Side-chain edits in a minibinder against a bacterial MaoC-like domain-containing protein

Target sequence: MKKDFHITQEMIDRYGEINGDNDIIHYDVEYARNRGFKAPIAHGLMVQGYASALGAEMYGAQWFTRGEIEVKFVGPLYPDETITVEIDDEGRLNVAAGERTCIVGSARLRDAG

Starting binder, 67 residues: MIRIELTSEAGRKISKNIPADASEAEVYAVADVLRKLLLPDELDLEGSWSRITTEPDGEAGPIREEN

The site on this MaoC-like protein combined a helical surface with an exposed strand edge. The binder's first helix lay against target Asn19, Asp21, Leu45 and Gln48. The following loop ran past target Asp23, Ile25 and Phe37, and the binder's third strand paired with the target strand from Gly67 to Phe73. All structures and outcomes here were computed, so they are plausible predictions that no measurement has checked.

Edits always refer to the binder, and the baseline means the best design at that point.

1. The first trial was Lys36Ser+Trp49Leu+Ser50Met+Arg51Ile. Lys36 had hydrogen-bonded to the target backbone at Asn19 and Gly20, and Ser50 to target Gln48, while Trp49 and Arg51 lay along target Glu70 to Lys72. If tested, this variant should come out far behind the baseline. It had no reliable docked arrangement, so there were no new contacts to read. Lost hydrogen bonds, reduced aromatic cover or crowding at position 50 could each have contributed.

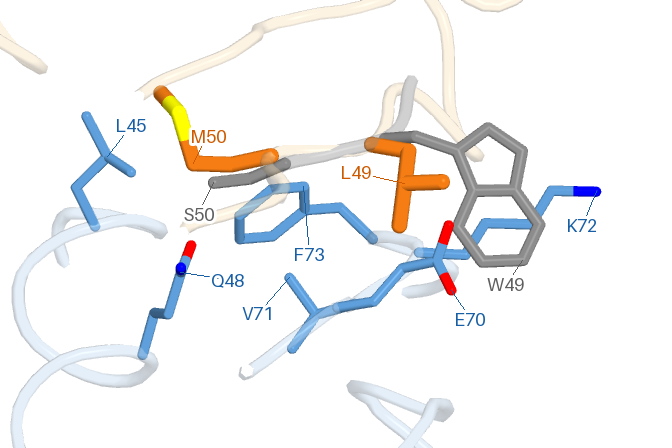
Ser50Met and Trp49Leu laid onto the baseline pose near target Gln48 and Glu70 to Phe73, with old side chains gray, new ones orange and target residues blue. These views use one predicted model apiece and draw its polar contacts as dashes; the description keeps to bonds found in a majority of the models.

2. Leu45Ile changed a loop residue that rested against target Gly44 and Phe73. The bottom line was much poorer predicted binding, with no dependable placement of the binder. Isoleucine has the same size as leucine but branches closer to the backbone, so this spot probably depended on shape as well as hydrophobicity.

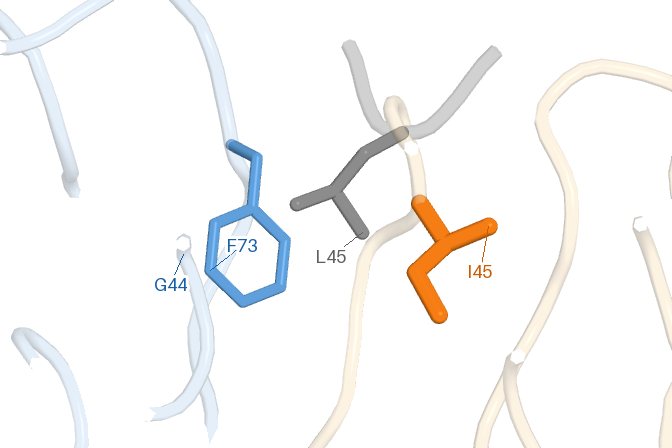
Leu45Ile overlaid on the baseline pose beside target Gly44 and Phe73.

3. Asp32Thr+Thr54Arg edited the helix and the strand. Asp32 had touched target Asn19 and sat near the like-charged Asp21, while Thr54 lay against target Phe64 and Thr65. Of the baseline and this variant, the better predicted binder was the variant, and both edits were carried forward. Thr32 hydrogen-bonded to target Tyr15 and contacted Asn19 and Asp21, whereas Arg54 kept the contacts threonine had made. Relief of charge repulsion at position 32 was a likely explanation, although neither edit was tried alone.

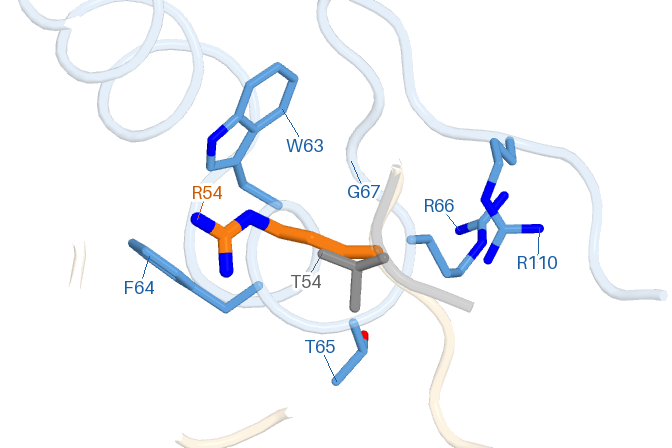
Thr54Arg with target Trp63 to Gly67 and Arg110.

4. Ile52Gln replaced a strand residue that met target Ile69 through both side-chain packing and backbone pairing. With this edit included, the binder was expected to underperform the baseline badly. No convincing complex emerged. Burying a polar amide against a hydrocarbon side chain probably cost hydration and returned little.

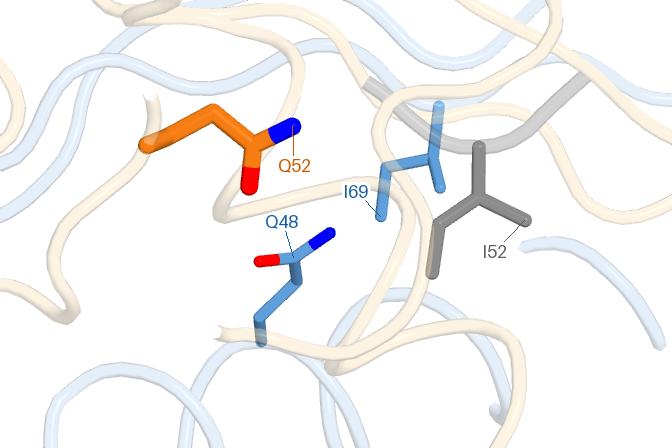
Ile52Gln laid onto the baseline pose near target Gln48 and Ile69.

5. Leu43Ile altered a loop residue that touched target Asp23, Ile25 and Tyr31. The computed outcome for target engagement was essentially no change, so the baseline stayed. Ile43 leaned on target Arg35 instead, binder Asp44 picked up target His26 and Gly44, and binder Leu45 lost target Gly44. The loop seemed to trade contacts of similar value.

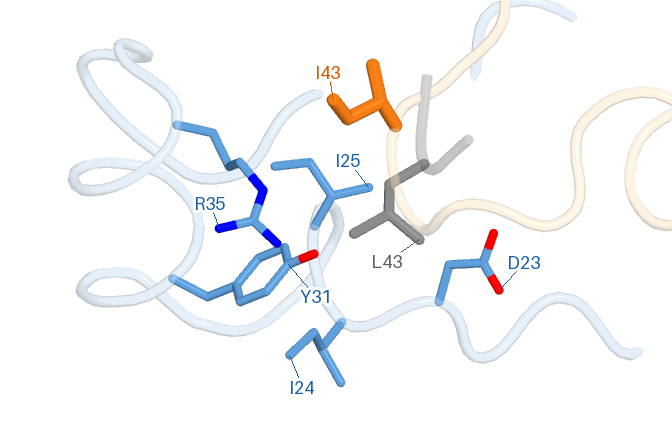
Leu43Ile among target Asp23, Ile25, Tyr31 and Arg35.

6. Trp49Asp+Ile52Met changed two strand residues, the first covering target Glu70, Val71 and Lys72 and the second touching target Ile69. Predicted association was strongly disfavored relative to the baseline, and the binder could not be placed with confidence. Aspartate removed a broad aromatic surface and put a negative charge near target Glu70. That was a plausible cause, though methionine may have shared the blame.

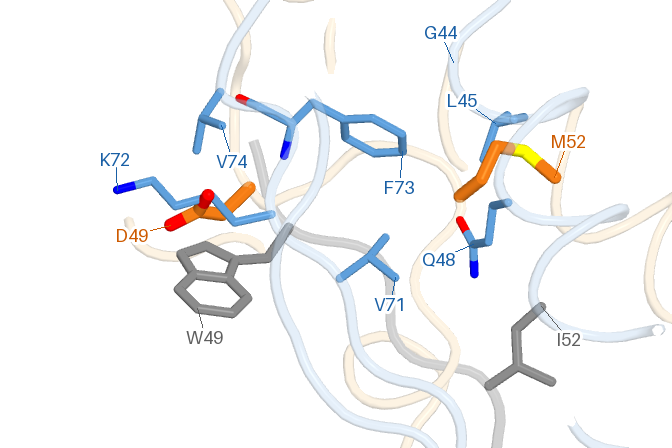
Ile52Met and Trp49Asp overlaid on the baseline pose, with target Gln48 and Val71 to Val74.

7. Glu46Tyr swapped a loop residue that lay against target Val74. In a test, this variant would be expected to finish ahead of the baseline, and the edit was kept. Tyr46 settled against target Phe73, Gly75 and Pro76. A flat ring probably suited this largely nonpolar patch better than a carboxylate did. Nearby, binder Asp41 gained a salt bridge to target Arg35.

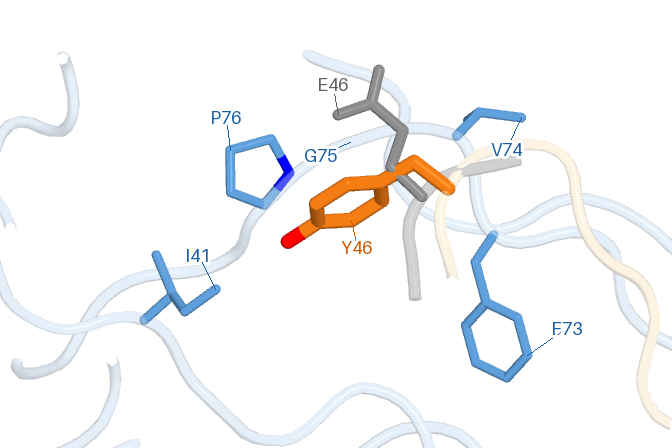
Glu46Tyr beside target Ile41 and Phe73 to Pro76.

8. Ile52Leu returned to the residue facing target Ile69. The upshot was that predicted binding was about unaffected, and isoleucine stayed. Leu52 preserved both the packing and the backbone pairing. Set beside the glutamine result, this suggested that nonpolar character mattered more here than exact branching.

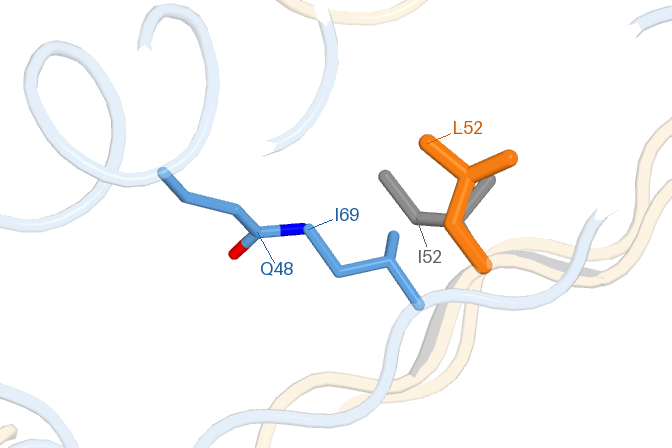
Ile52Leu with target Gln48 and Ile69.

9. Tyr28Ile+Arg35Met+Tyr46Gln+Trp49Ala spanned the interface. Tyr28 had covered target Leu45, Gln48 and Gly49, and binder Arg35 had formed a salt bridge with target Asp21. Tyr46 and Trp49 lay around target Pro76 and Val71, respectively. Between the two designs, the better modelled binder was the baseline. Ile28 touched target Tyr15 instead, Met35 lost the salt bridge, Gln46 shifted to target Val74, and Ala49 hardly reached the target strand. Lost aromatic surface and charge pairing probably added up, but their shares could not be separated.

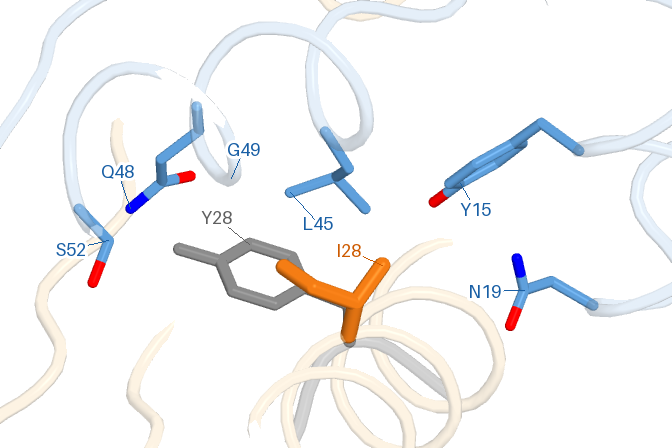
Tyr28Ile near target Tyr15, Leu45, Gln48 and Gly49.

10. In Thr32Arg+Leu43Tyr+Tyr46Asp+Ile52Leu, the old residues had contacted target Tyr15, Phe37, the Pro76 patch and Ile69, respectively. As long as these edits were present, the binder was predicted to fall far short of the baseline. Arg32 made a salt bridge with target Asp21 and Tyr43 met target Ile25 and Phe37, but Asp46 only grazed its patch and binder Tyr28 lost target Gln48 and Gly49. Ile52Leu had been neutral alone, so suspicion fell on the others, particularly the loss of the ring at 46.

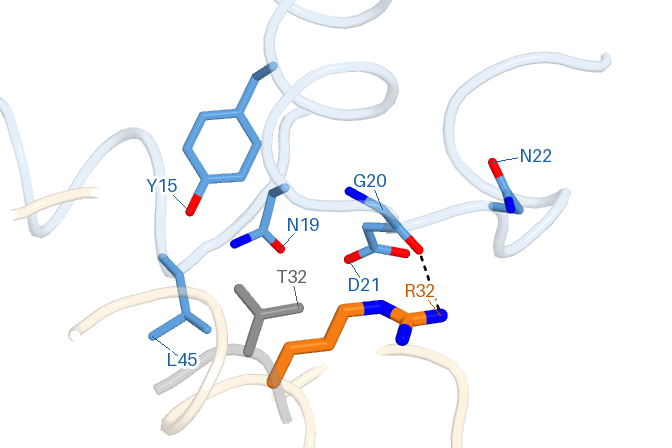
Thr32Arg with target Tyr15, Asn19, Gly20 and Asp21.

11. Thr32Leu replaced a residue that hydrogen-bonded to target Tyr15 and touched Asn19 and Asp21. The predicted effect on engagement was no real change, and threonine was retained. Leu32 gave up the hydrogen bond but lay against target Asn19, Asp21 and Leu45. Either uncharged residue seemed adequate, with added packing perhaps making up for the hydroxyl.

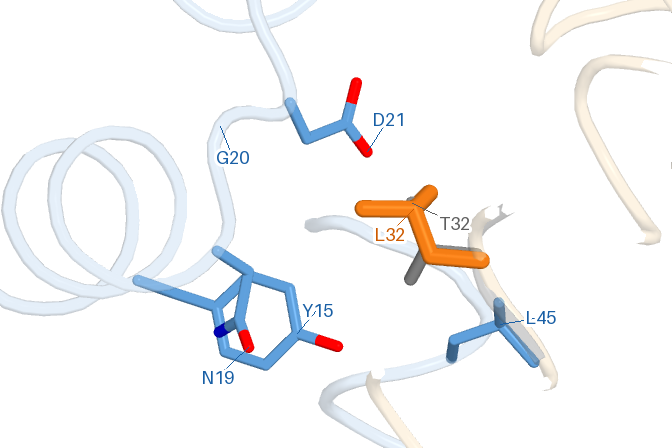
Thr32Leu beside target Tyr15, Asn19, Asp21 and Leu45.

12. Ala25Arg+Tyr28Arg+Arg35Lys+Arg51Tyr mainly altered the helix. Ala25 had skimmed target Asn19, Tyr28 and Arg35 had both leaned on target Leu45, and Arg51 lay by target Glu68 and Glu70. For this variant, computed association was heavily disfavored against the baseline, and no trustworthy pose was found. A charge in place of the Tyr28 ring may have been costly, as may removing a positive residue from beside the target's glutamates.

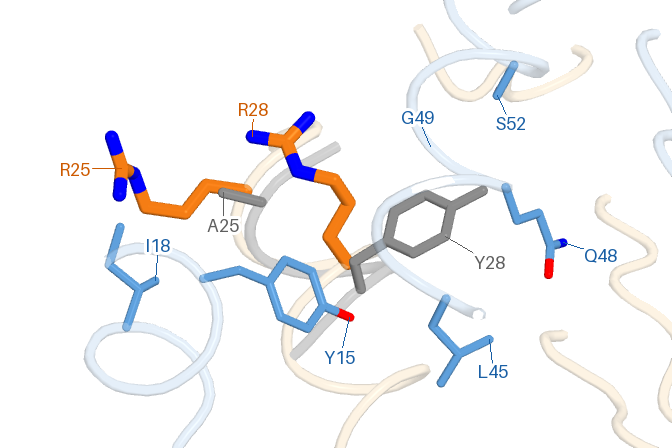
Tyr28Arg and Ala25Arg laid onto the baseline pose near target Tyr15, Ile18, Leu45 and Gln48.

13. Next came Tyr28Ala+Ala29Ser+Tyr46Glu+Ser50Asn. The tyrosines had covered the patches around target Leu45 and Pro76, the Ala29 backbone had bonded to target Asn19, and Ser50 had met target Gln48, Val71 and Phe73. If tested, the combination should land well behind the baseline. Ser29 added a hydrogen bond to target Asn19 and Asn50 kept the one to target Gln48, but Ala28 touched only target Tyr15 and Glu46 scarcely reached target Phe73. The polar contacts apparently could not replace the aromatic packing.

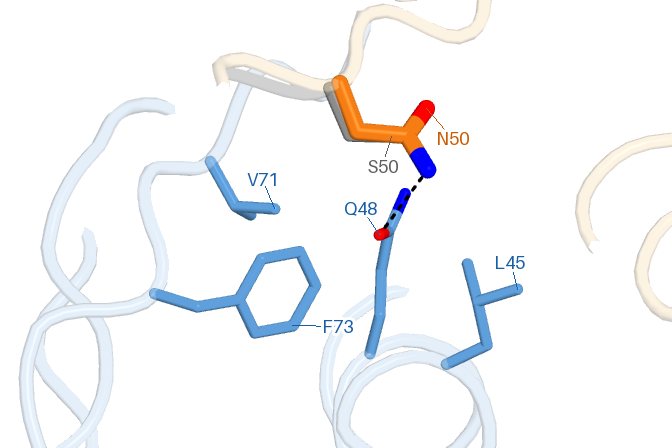
Ser50Asn among target Leu45, Gln48, Val71 and Phe73.

14. Ala25Leu+Ala29Lys+Glu42Pro+Leu43Ala changed the helix and loop. Both alanines had been near target Asn19, and Leu43 had touched target Phe37. Glu42 had contacted target Ile25, His26 and Gly44 while sitting close to the acidic Asp21. The net result was improved predicted binding, and all four edits entered the baseline. Lys29 lay along target Ile18 and Asn19, Pro42 met target Asp23 and Ile25, Ala43 still reached target Phe37, and Leu25 made only glancing contact. Less repulsion, a stiffer loop and added helix packing were all plausible contributors, but none was isolated.

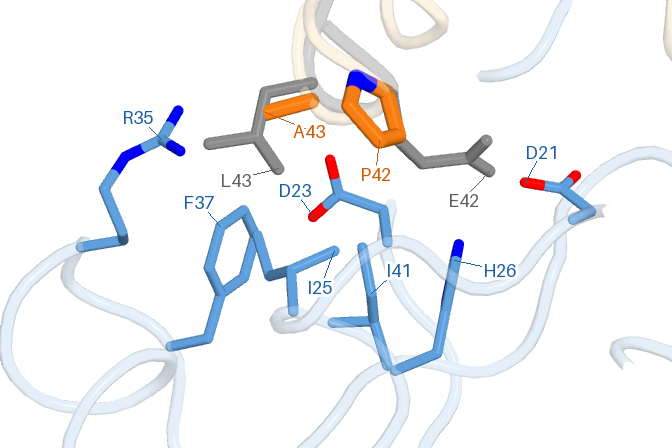
Glu42Pro and Leu43Ala with target Asp21, Asp23, Ile25, His26 and Phe37.

15. Lys29Ala+Tyr46Leu replaced the lysine lying on target Ile18 and Asn19 and the tyrosine that now touched target Phe37, Ile41, Phe73, Gly75 and Pro76. Of the two designs, the baseline was predicted to bind better. Ala29 returned to a backbone hydrogen bond with target Asn19, and Leu46 kept most of its patch but missed target Ile41. Shorter reach at either position could have explained the drop.

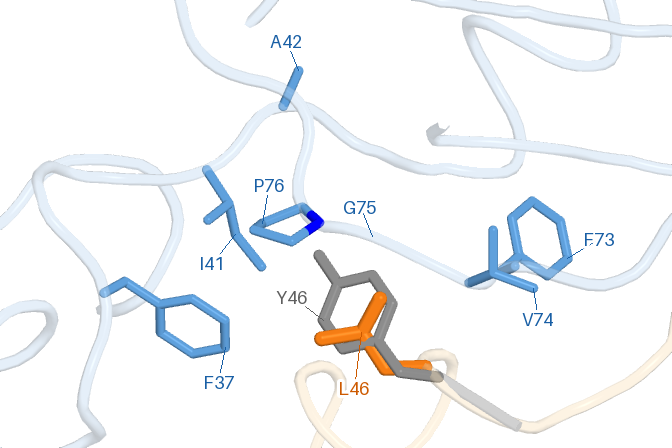
Tyr46Leu near target Phe37, Ile41, Phe73 and Pro76.

16. Lys29Ala+Tyr46Glu+Ser48Arg+Pro62Lys changed those same two residues, along with Ser48, whose backbone paired with target Phe73, and Pro62, which had no lasting target contact. With these edits in place, the binder was expected to trail the baseline by a wide margin. Arg48 kept the pairing and leaned on target Phe73, but neither Glu46 nor Lys62 held on to the target, and binder Leu45 lost target Gly44 and Phe73. An acid at 46 may have loosened that stretch of loop.

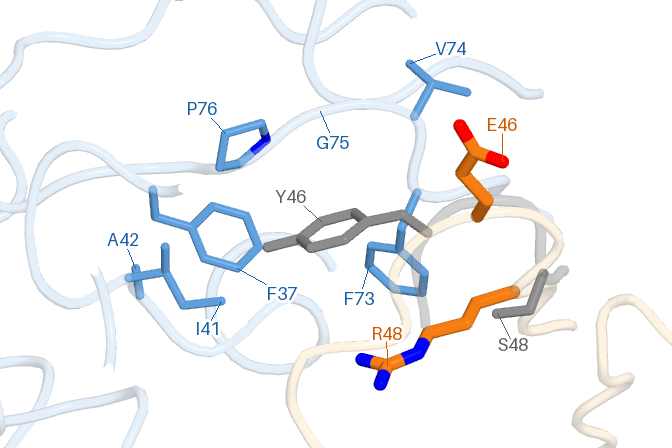
Tyr46Glu and Ser48Arg with target Phe37, Ile41 and Phe73 to Pro76.

17. Leu45Met+Arg51Met replaced the leucine against target Gly44 and Phe73 and the arginine that now formed a salt bridge with target Glu70. The modelled outcome for engagement was a loss. Met45 kept the old contacts and added target Leu45, while Met51 stayed against target Glu68 and Glu70 without the salt bridge. The missing charge pair was a reasonable suspect, although position 45 had also appeared sensitive to shape.

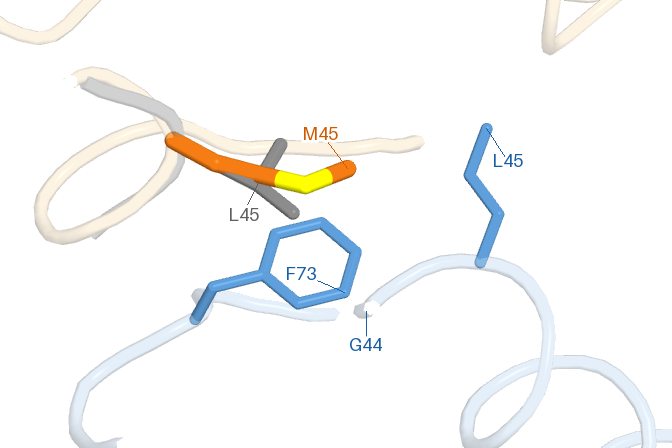
Leu45Met beside target Gly44, Leu45 and Phe73.

18. Leu25Thr+Gly47Tyr changed a leucine that brushed target Ile18 and Asn19 and a glycine whose backbone paired with target Phe73. For this binder, association was predicted to be disfavored relative to the baseline. Thr25 remained peripheral, and Tyr47 kept the pairing while adding contact with target Lys72 and Val74. The contacts did not explain the decline.

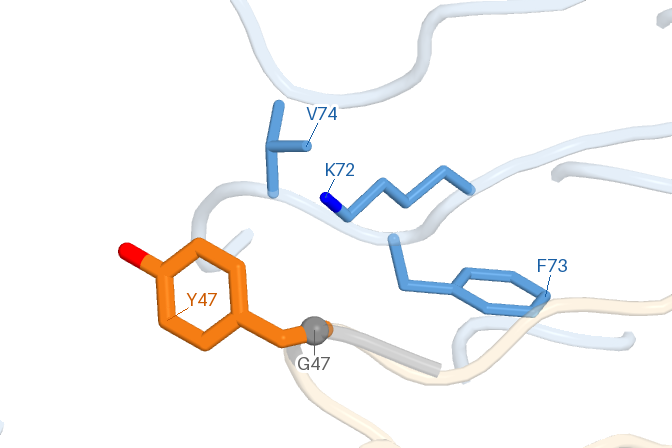
Gly47Tyr with target Lys72, Phe73 and Val74.

The best design overall came from trial 14 and was predicted to bind far better than the start, with a confidently modelled interface. It carried Ala25Leu+Ala29Lys+Asp32Thr+Glu42Pro+Leu43Ala+Glu46Tyr+Thr54Arg.

Final sequence: MIRIELTSEAGRKISKNIPADASELEVYKVATVLRKLLLPDPADLYGSWSRITREPDGEAGPIREEN

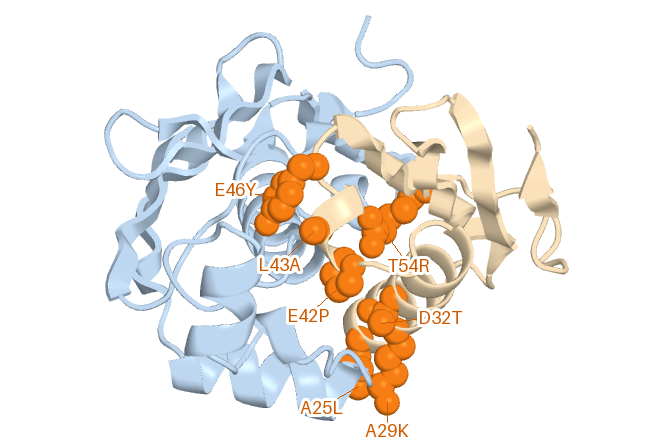
The whole final complex, with the target pale blue, the binder pale orange and side chains that differ from the start as orange spheres.

For this target, the predictions favored a binder strand paired along target Gly67 to Phe73 and supported by nonpolar packing. The clearest evidence came from single edits: tyrosine at binder position 46 for the patch around target Phe73 and Pro76, leucine at 45 against target Gly44 and Phe73, and isoleucine or leucine at 52 against target Ile69. Combined edits suggested, less directly, keeping the binder's aromatic Tyr28 and Trp49, its small polar Ser50, and its Arg35 and Arg51 opposite target Asp21 and Glu70.

Near target Asp21 and Asp23, the favored designs had uncharged residues, with threonine or leucine at binder position 32 and proline at 42, while position 43 accepted several aliphatic side chains. The predictions argued against acids at 32, 42, 46 and 49, glutamine at 52, isoleucine at 45, and stripping the interface of aromatic rings, even when a new hydrogen bond or salt bridge appeared elsewhere.